# Tuning a nanobody against an archaeal phosphoesterase

The target is a phosphoesterase from an unclassified archaeon, possibly one domain of it.

Target sequence: MLLGIIADTHDNLGAIDAALEIFRDQGVELVIHAGDLISPFAAAKFSDYQGRFKAVFGNNDGERRGLSKVVQGFEGEINDFVEFEVGGRKIAVYHGTLAGVERSLVESGRYSVVVCGHSHTPEVKYVGETQLINPGEACGYLTGKKTLVLLDTLRMVAETLEF

Starting nanobody: QVQLVESGGGSVQAGGSLRLSCAASGSTISNYRMAWFRQAPGKGREGVAVISISTNTFDAVKGRFTISQDNAKNTLYLQMNSLKPEDTAMYYCAAVDLRSGGVIINREESFAYWGQGTQVTVSS

Predicted starting complex, target first:
């Protein structure tokens, strides 16, 4: 399965549109948003991924009721922590606000993949058999670079793209 | 630590074809993200093609070049068709560990290991 992974969009609606065009063009089957959307307007952009959207709240996601309503409205999932399976691969999603929680998830050995955001810095690495993926920021506001990740869960290959 | 040696460069007339090879040793190329870059005289290195789950070739060579990888032979290839004088450059094989940081398309700083290059010259 091909996953599109994005985080820290920070209401850059144009960046979200550009990322979604890439996901559509590459045949992404499910989107993961690792937090800091921020508004329900940003979440609404993902509605074409009805039933194929997994998200977590980030530290700047203050409109929690509005976000939940919009995401649930297109059968997506949003929570403080999300876990699910794809092809026997267990995936955890957590924004990364608390470094100790992120580290515990990664070091637990329970997951094939841990997806995080928060740092705005893209990172793909292994800790034991767990792949840690941070897609960086989609917004480009802190680093000047807008990034996302494509993950092929069959081969367990992650690719960071600047857009 | 992987070592990369390019071959198959040479001189060809415009419209012609060449096939570049990159032989790897010291490690198995299936553990790496593999790419071709090129550098024309007086210019910086630019990405040509990458073994990727997304776009495999970049703008200047789209539709004319094909990247492929033979894991059994530990070799990366670049098939170059419909060559133009603008394709004249030193061509480099590049690699980065699939388990390290992500690859950004067209970014030479994402790649850790490089060959010495093979010259391609296209006459008009």
């Amino acid at each position: 399965m091909l996953l599109g992974i994005i985080a820290d969009t920070h209401d850059n609606l144009g960046a979200i549109d550009a990322a979604l065009e890439i996901f559509r063009d590459q045949g992404v089957e499910l989107v993961i948003h690792a937090g800091d959307l921020i508004s329900p307007f940003a979440a609404a952009k993902f509605s074409d991924y009805q039933g194929r959207f997994k998200a977590v709240f980030g530290n700047n996601d203050g409109e929690r009721r509005g976000l939940s309503k919009v995401v649930q409205g297109f059968e997506g999932e949003i929570n403080d922590f999300v876990e699910f399976e794809v092809g026997g691969r267990k995936i955890a999603v957590y924004h990364g606000t608390l470094a100790g929680v992120e580290r515990s998830l990664v070091e637990s050995g329970r997951y094939s993949v841990v997806v995080c955001g928060h740092s705005h810095t893209p990172e793909v690495k292994y800790v034991g058999e767990t792949q840690l993926i941070n897609p960086g920021e989609a917004c480009g506001y802190l680093t000047g670079k807008k990034t996302l990740v494509l993950l092929d869960t069959l081969r367990m290959v992650a690719e960071t793209l600047e857009f | 630590q992987v070592q990369l040696v390019e071959s198959g460069g040479g001189s060809v007339q415009a419209g012609g074809s060449l096939r570049l090879s990159c032989a790897a040793s010291g490690s198995t190329i299936s553990n790496y993200r593999m790419a071709w870059f090129r550098q024309a005289p007086g210019k910086g290195r630019e990405g040509v093609a990458v073994i990727s789950i997304s776009t495999n070739t970049f703008d200047a060579v789209k539709g004319r070049f094909t990247i492929s990888q033979d894991n059994a032979k530990n070799t990366l290839y670049l098939q170059m068709n419909s060559l133009k004088p603008e394709d004249t450059a030193m061509y480099y094989c590049a690699a980065v560990d699939l388990r390290s940081g992500g690859v950004i398309i067209n970014r030479e700083e994402s790649f850790a290991y490089w060959g010495q290059g093979t010259q391609v010259t296209v006459s008009s």

All structures and binding effects here are computed, not measured. Numbering is sequential along each chain, without an antibody scheme.

The nanobody sits against the target's C-terminal strands. In CDR1, R33 forms a salt bridge with target E159. In CDR2, I53 rests on target L2, L150, D152 and E159. In CDR3, G101 pairs backbones with target V124, I105 lies on target L161, and R107 forms a salt bridge with target E162.

Each candidate carries replacements in the nanobody and is compared with the parent, the best design so far.

## R99Y+V103I

Problem: In CDR3, R99 rests on target Y126 and V103 grazes target T160. What do tyrosine and isoleucine do here?

Solution: The pair is predicted to be beneficial and is kept. Y99 lies on target V157, as L98 now does, while I103 still only grazes T160. Covering that nonpolar valine may help, though neither replacement is isolated.

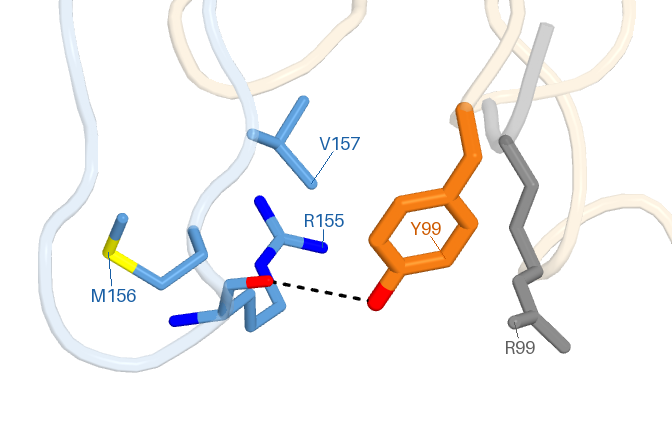
R99Y beside target R155, M156 and V157, with the old side chain (overlaid on the new pose) gray, the new one orange and target residues blue. Dashes in these pictures mark polar contacts in a single prediction; the text counts only contacts that most of the models share.

## S100A

Problem: S100 in CDR3 makes no lasting target contact. Does its hydroxyl matter?

Solution: Removing it is predicted to be neutral, so the parent stays. A100 is also out of contact. The salt bridge from R33 to target E159 disappears, suggesting it is dispensable.

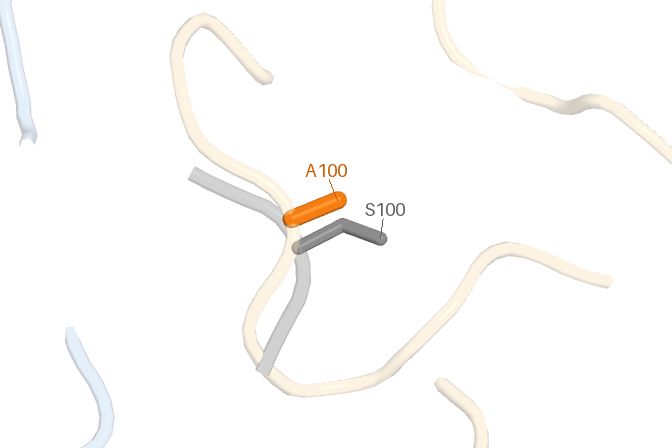
S100A, with no target residue near enough to draw.

## T55I

Problem: T55 in CDR2 hydrogen-bonds through its backbone to target Q26. How does isoleucine compare?

Solution: The candidate performs about equally in silico and is not adopted. I55 keeps the bond, which does not require the threonine side chain.

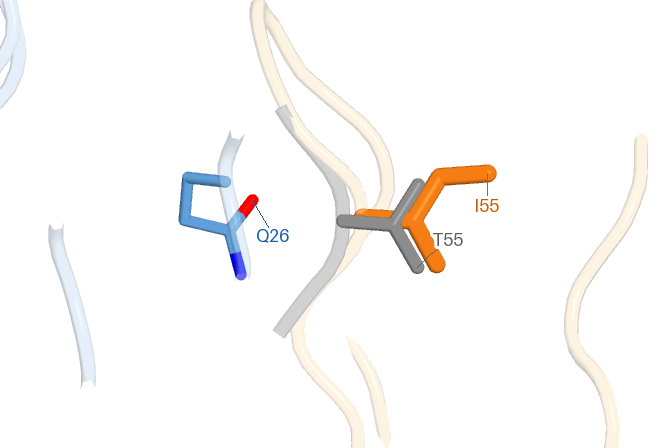
T55I beside target Q26.

## I53T+S54A+G102R

Problem: I53 nestles against target L150, L151, D152, V157 and E159. S54 hydrogen-bonds to target Q26 and E159, and G102 pairs backbones with target V124. What follows from replacing all three?

Solution: The candidate is a poorer predicted binder and is dropped. It yields no reliable pose. Reduced nonpolar contact, a missing hydroxyl or arginine's bulk could each be responsible.

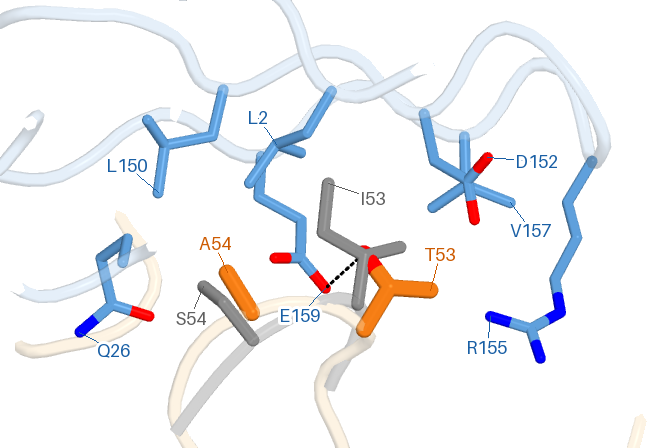
I53T and S54A near target Q26, L150, D152, V157 and E159.

## R33F+S52G+S100A

Problem: R33 bonds to target E159 and the backbone of A158, S52 hydrogen-bonds to E159, and S100 is out of contact. What happens without these polar side chains?

Solution: The candidate outperforms in silico and becomes the parent. F33 covers target V157 and E159, G52 merely brushes E159, and I53 gains a backbone hydrogen bond to E159. Glycine may make room for this fit, but the credit cannot be divided.

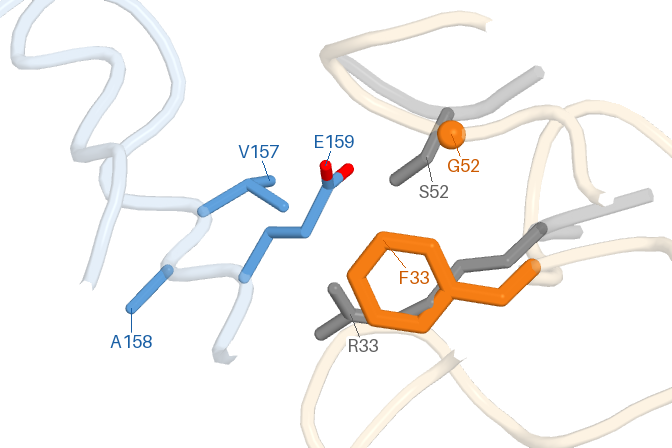
R33F and S52G beside target V157, A158 and E159.

## I104K

Problem: I104 in CDR3 rests on target T160. How does lysine fare?

Solution: It is predicted to be strongly deleterious and is rejected. No dependable pose emerges. The site probably favors a branched nonpolar side chain over a flexible charged one, despite the acidic target E162 nearby.

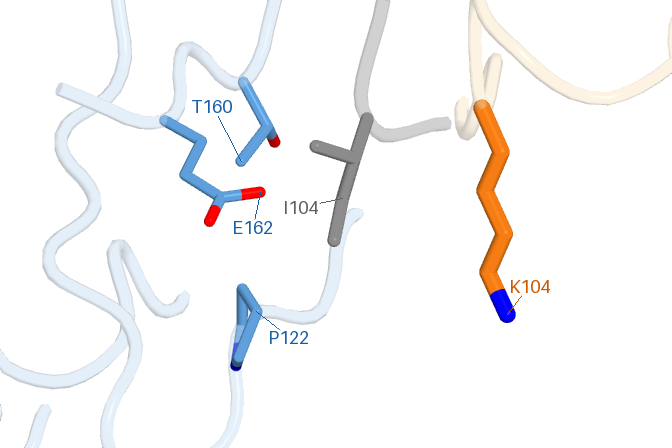
I104K near target P122, T160 and E162.

## F33W+N56L

Problem: F33 covers target V157 and E159, and N56 in CDR2 touches target L161. What does more nonpolar bulk do?

Solution: This candidate is expected to be a weaker binder, so the parent stands. Both new residues keep those partners, but L98 leaves target V157. The larger ring may crowd that patch, although leucine could also be responsible.

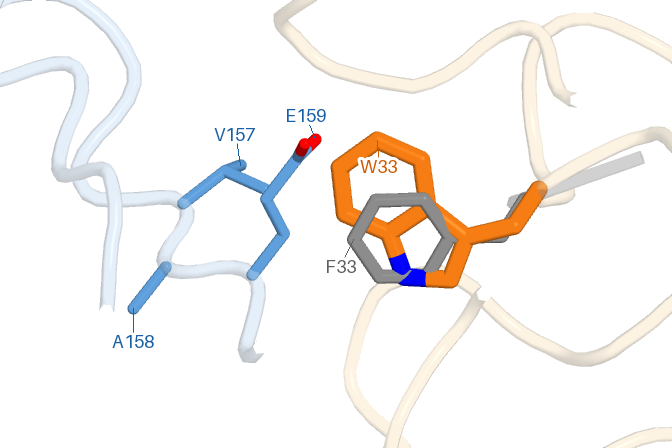
F33W beside target V157, A158 and E159.

## F111Y

Problem: F111 in CDR3 has no stable target contact. What does an added hydroxyl change?

Solution: The result is a better predicted binder and the new parent. Y111 remains off the target, while I53 regains contact with target D152. The contacts offer no clear explanation.

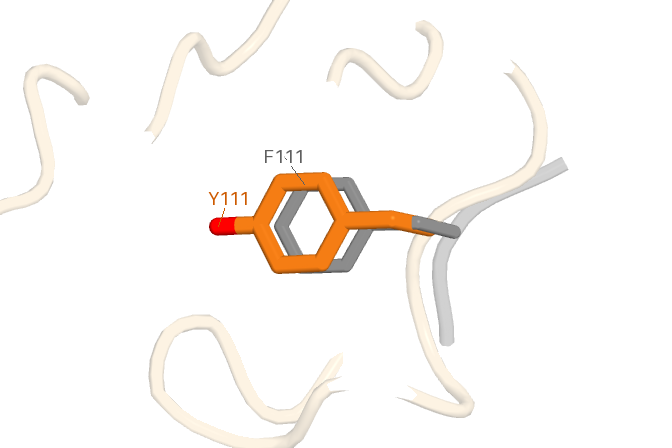
F111Y, with no target residue within drawing range.

## N56T

Problem: N56 now only skims target Q26, E159 and L161. How does threonine compare?

Solution: The replacement is predicted to be neutral and is not kept. T56 just brushes Q26, so this position seems to contribute little.

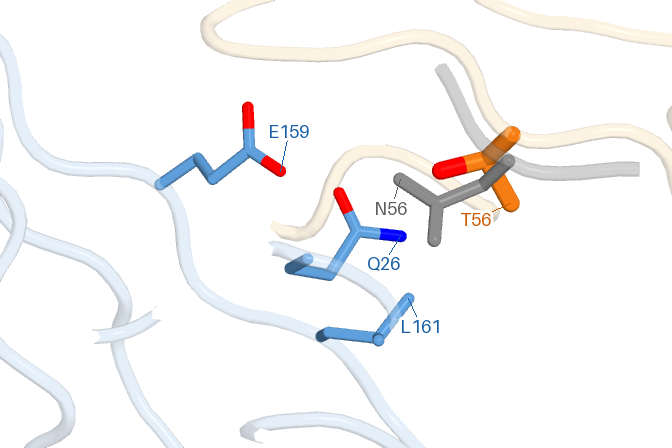
N56T near target Q26, E159 and L161.

## S30P+T55I+V96Q

Problem: S30 in CDR1 and V96 in CDR3 lack steady contacts, and T55 now only grazes target Q26. What is their combined effect when replaced?

Solution: The set is predicted to be beneficial and is carried forward. P30 brushes target R155, I55 grazes Q26, and Q96 stays out of contact. Proline might stiffen CDR1, but these faint contacts do not explain the gain.

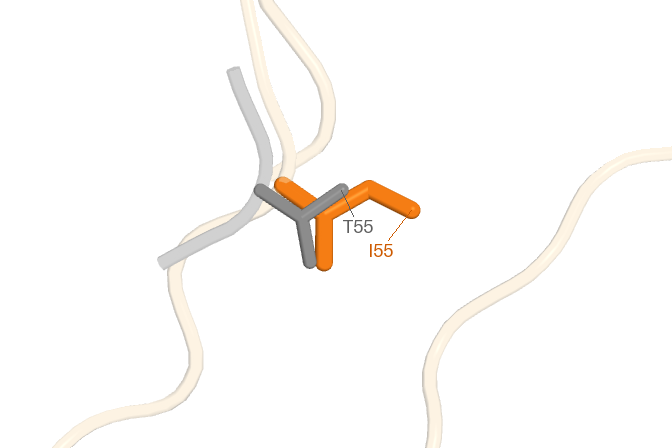
T55I, with no target residue close enough to show.

## Y99R

Problem: Y99 lies on target V157 and hydrogen-bonds to the backbone of target R155. What if arginine returns?

Solution: The reversion underperforms in silico, so tyrosine stays. R99 finds no lasting partner, and F33 also loses V157. Tyrosine probably supports this nonpolar cluster, whereas arginine would bring like charge near R155.

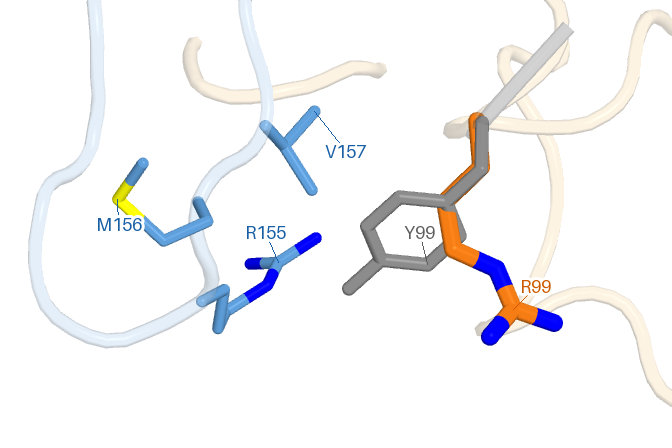
Y99R beside target R155, M156 and V157.

## I53F+S54N+L98Y

Problem: I53 sits against target L150 to D152 and V157 to E159, S54 hydrogen-bonds to target Q26, and L98 touches target V157. How do larger residues fare?

Solution: The candidate is expected to be a much weaker binder and is discarded. F53 reaches target L2, N54 also bonds to the Q26 backbone, and Y98 reaches target R155, yet F33 loses V157. Crowding may outweigh the added contacts, with no single cause identifiable.

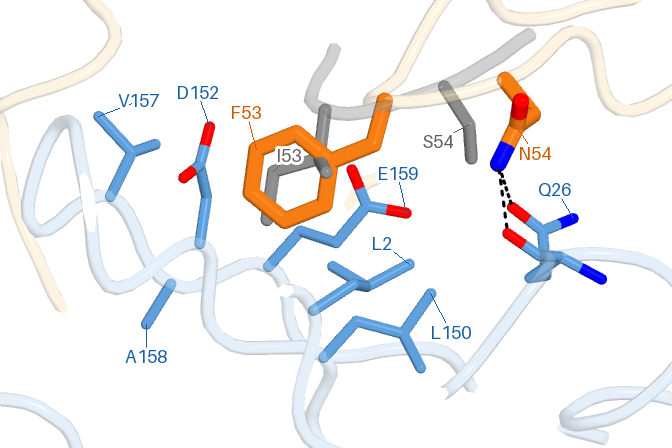
I53F and S54N among target L2, Q26, L150, D152 and V157 to E159.

## G102F

Problem: G102 in CDR3 pairs backbones with target V124. What does a ring do here?

Solution: Phenylalanine is predicted to be beneficial and joins the parent. The backbone bond gives way to contact with target P122, E123, V124 and T160. The ring probably buries surface that glycine leaves uncovered.

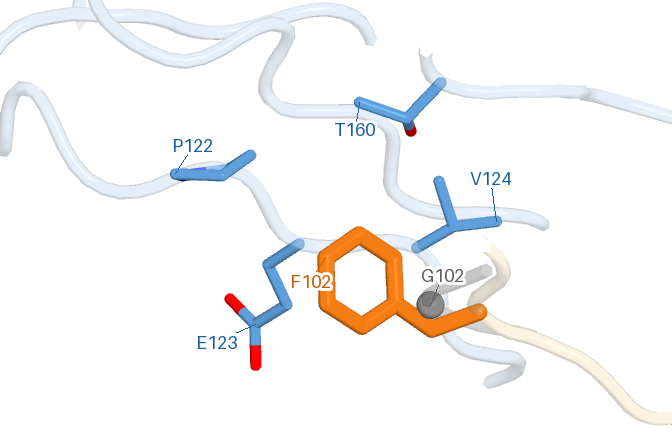
G102F beside target P122, E123, V124 and T160.

## I53V+Y99F+I103K

Problem: I53 touches target D152 and V157 to E159, and Y99 bonds to the target R155 backbone. I103 rests on target E159 and pairs backbones with T160. What do these replacements bring?

Solution: The candidate is a far poorer predicted binder and is set aside. V53 loses D152 and A158, F99 loses the hydrogen bond, and K103 leaves E159 while keeping a backbone bond to T160. Any of these losses could contribute.

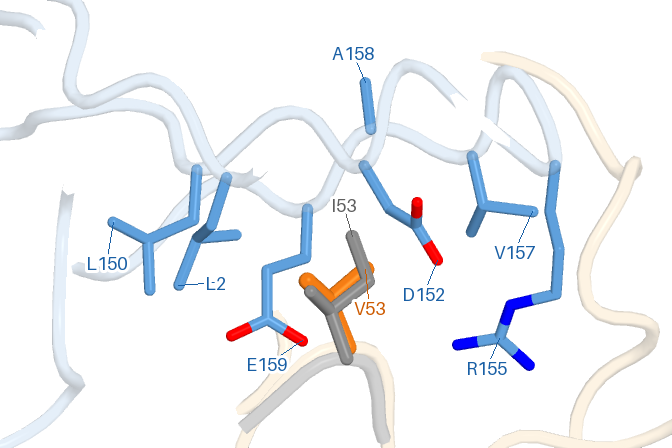
I53V near target L150, D152 and V157 to E159.

## G52T+I55F+Y99F

Problem: G52 skims target R155 and E159, I55 bonds through its backbone to target Q26, and Y99 holds target R155 and V157. How does this combination compare?

Solution: It underperforms badly in silico, leaving the parent unchanged. T52 only brushes the target, F55 and F99 lose steady contact, and I103 no longer pairs with target T160. Added bulk in CDR2 or the missing tyrosine hydroxyl may unsettle the pose.

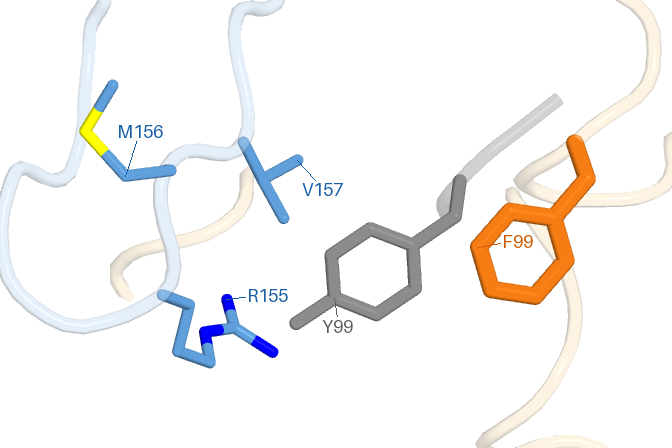
Y99F beside target R155, M156 and V157.

## The resulting design

The best design carries S30P+R33F+S52G+T55I+V96Q+R99Y+S100A+G102F+V103I+F111Y. It is expected to be a much stronger binder than the start, with a confidently modelled interface.

Final nanobody: QVQLVESGGGSVQAGGSLRLSCAASGSTIPNYFMAWFRQAPGKGREGVAVIGISINTFDAVKGRFTISQDNAKNTLYLQMNSLKPEDTAMYYCAAQDLYAGFIIINREESYAYWGQGTQVTVSS

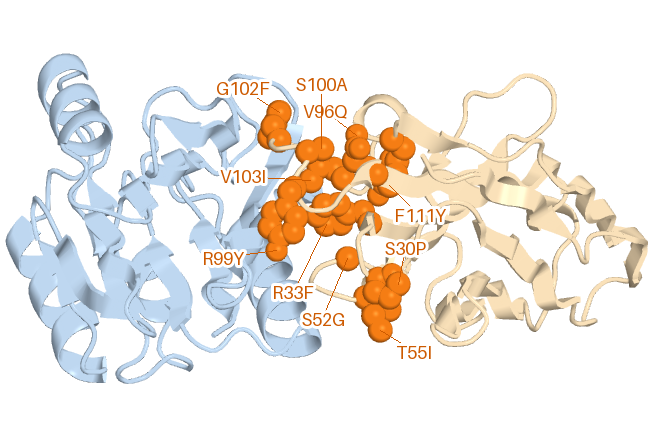
The final complex, target pale blue and nanobody pale orange, with side chains that differ from the start as orange spheres.

## What this target wants

The predictions favor nonpolar cover along the target strand from V157 to L161, with backbone hydrogen bonds to E159 and T160 from nanobody I53, I103 and I105. Around target V157, they favor F33, I53, L98 and Y99, with glycine at neighboring position 52. Near target T160, they favor an aromatic ring at 102 and isoleucine at 104. Single replacements support Y99, F102 and I104 most directly, along with Y111, whose role is unexplained.

Polar contacts line the edges: nanobody S54 with target Q26 and E159, framework K62 with target D25, and N106 and R107 with target E162.

The predictions disfavor arginine at 99 and lysine at 104. Less certainly, because these came in combinations, they disfavor resizing I53, removing the Y99 hydroxyl, enlarging residues 33, 52 or 98, and placing positive charge at 102 or 103.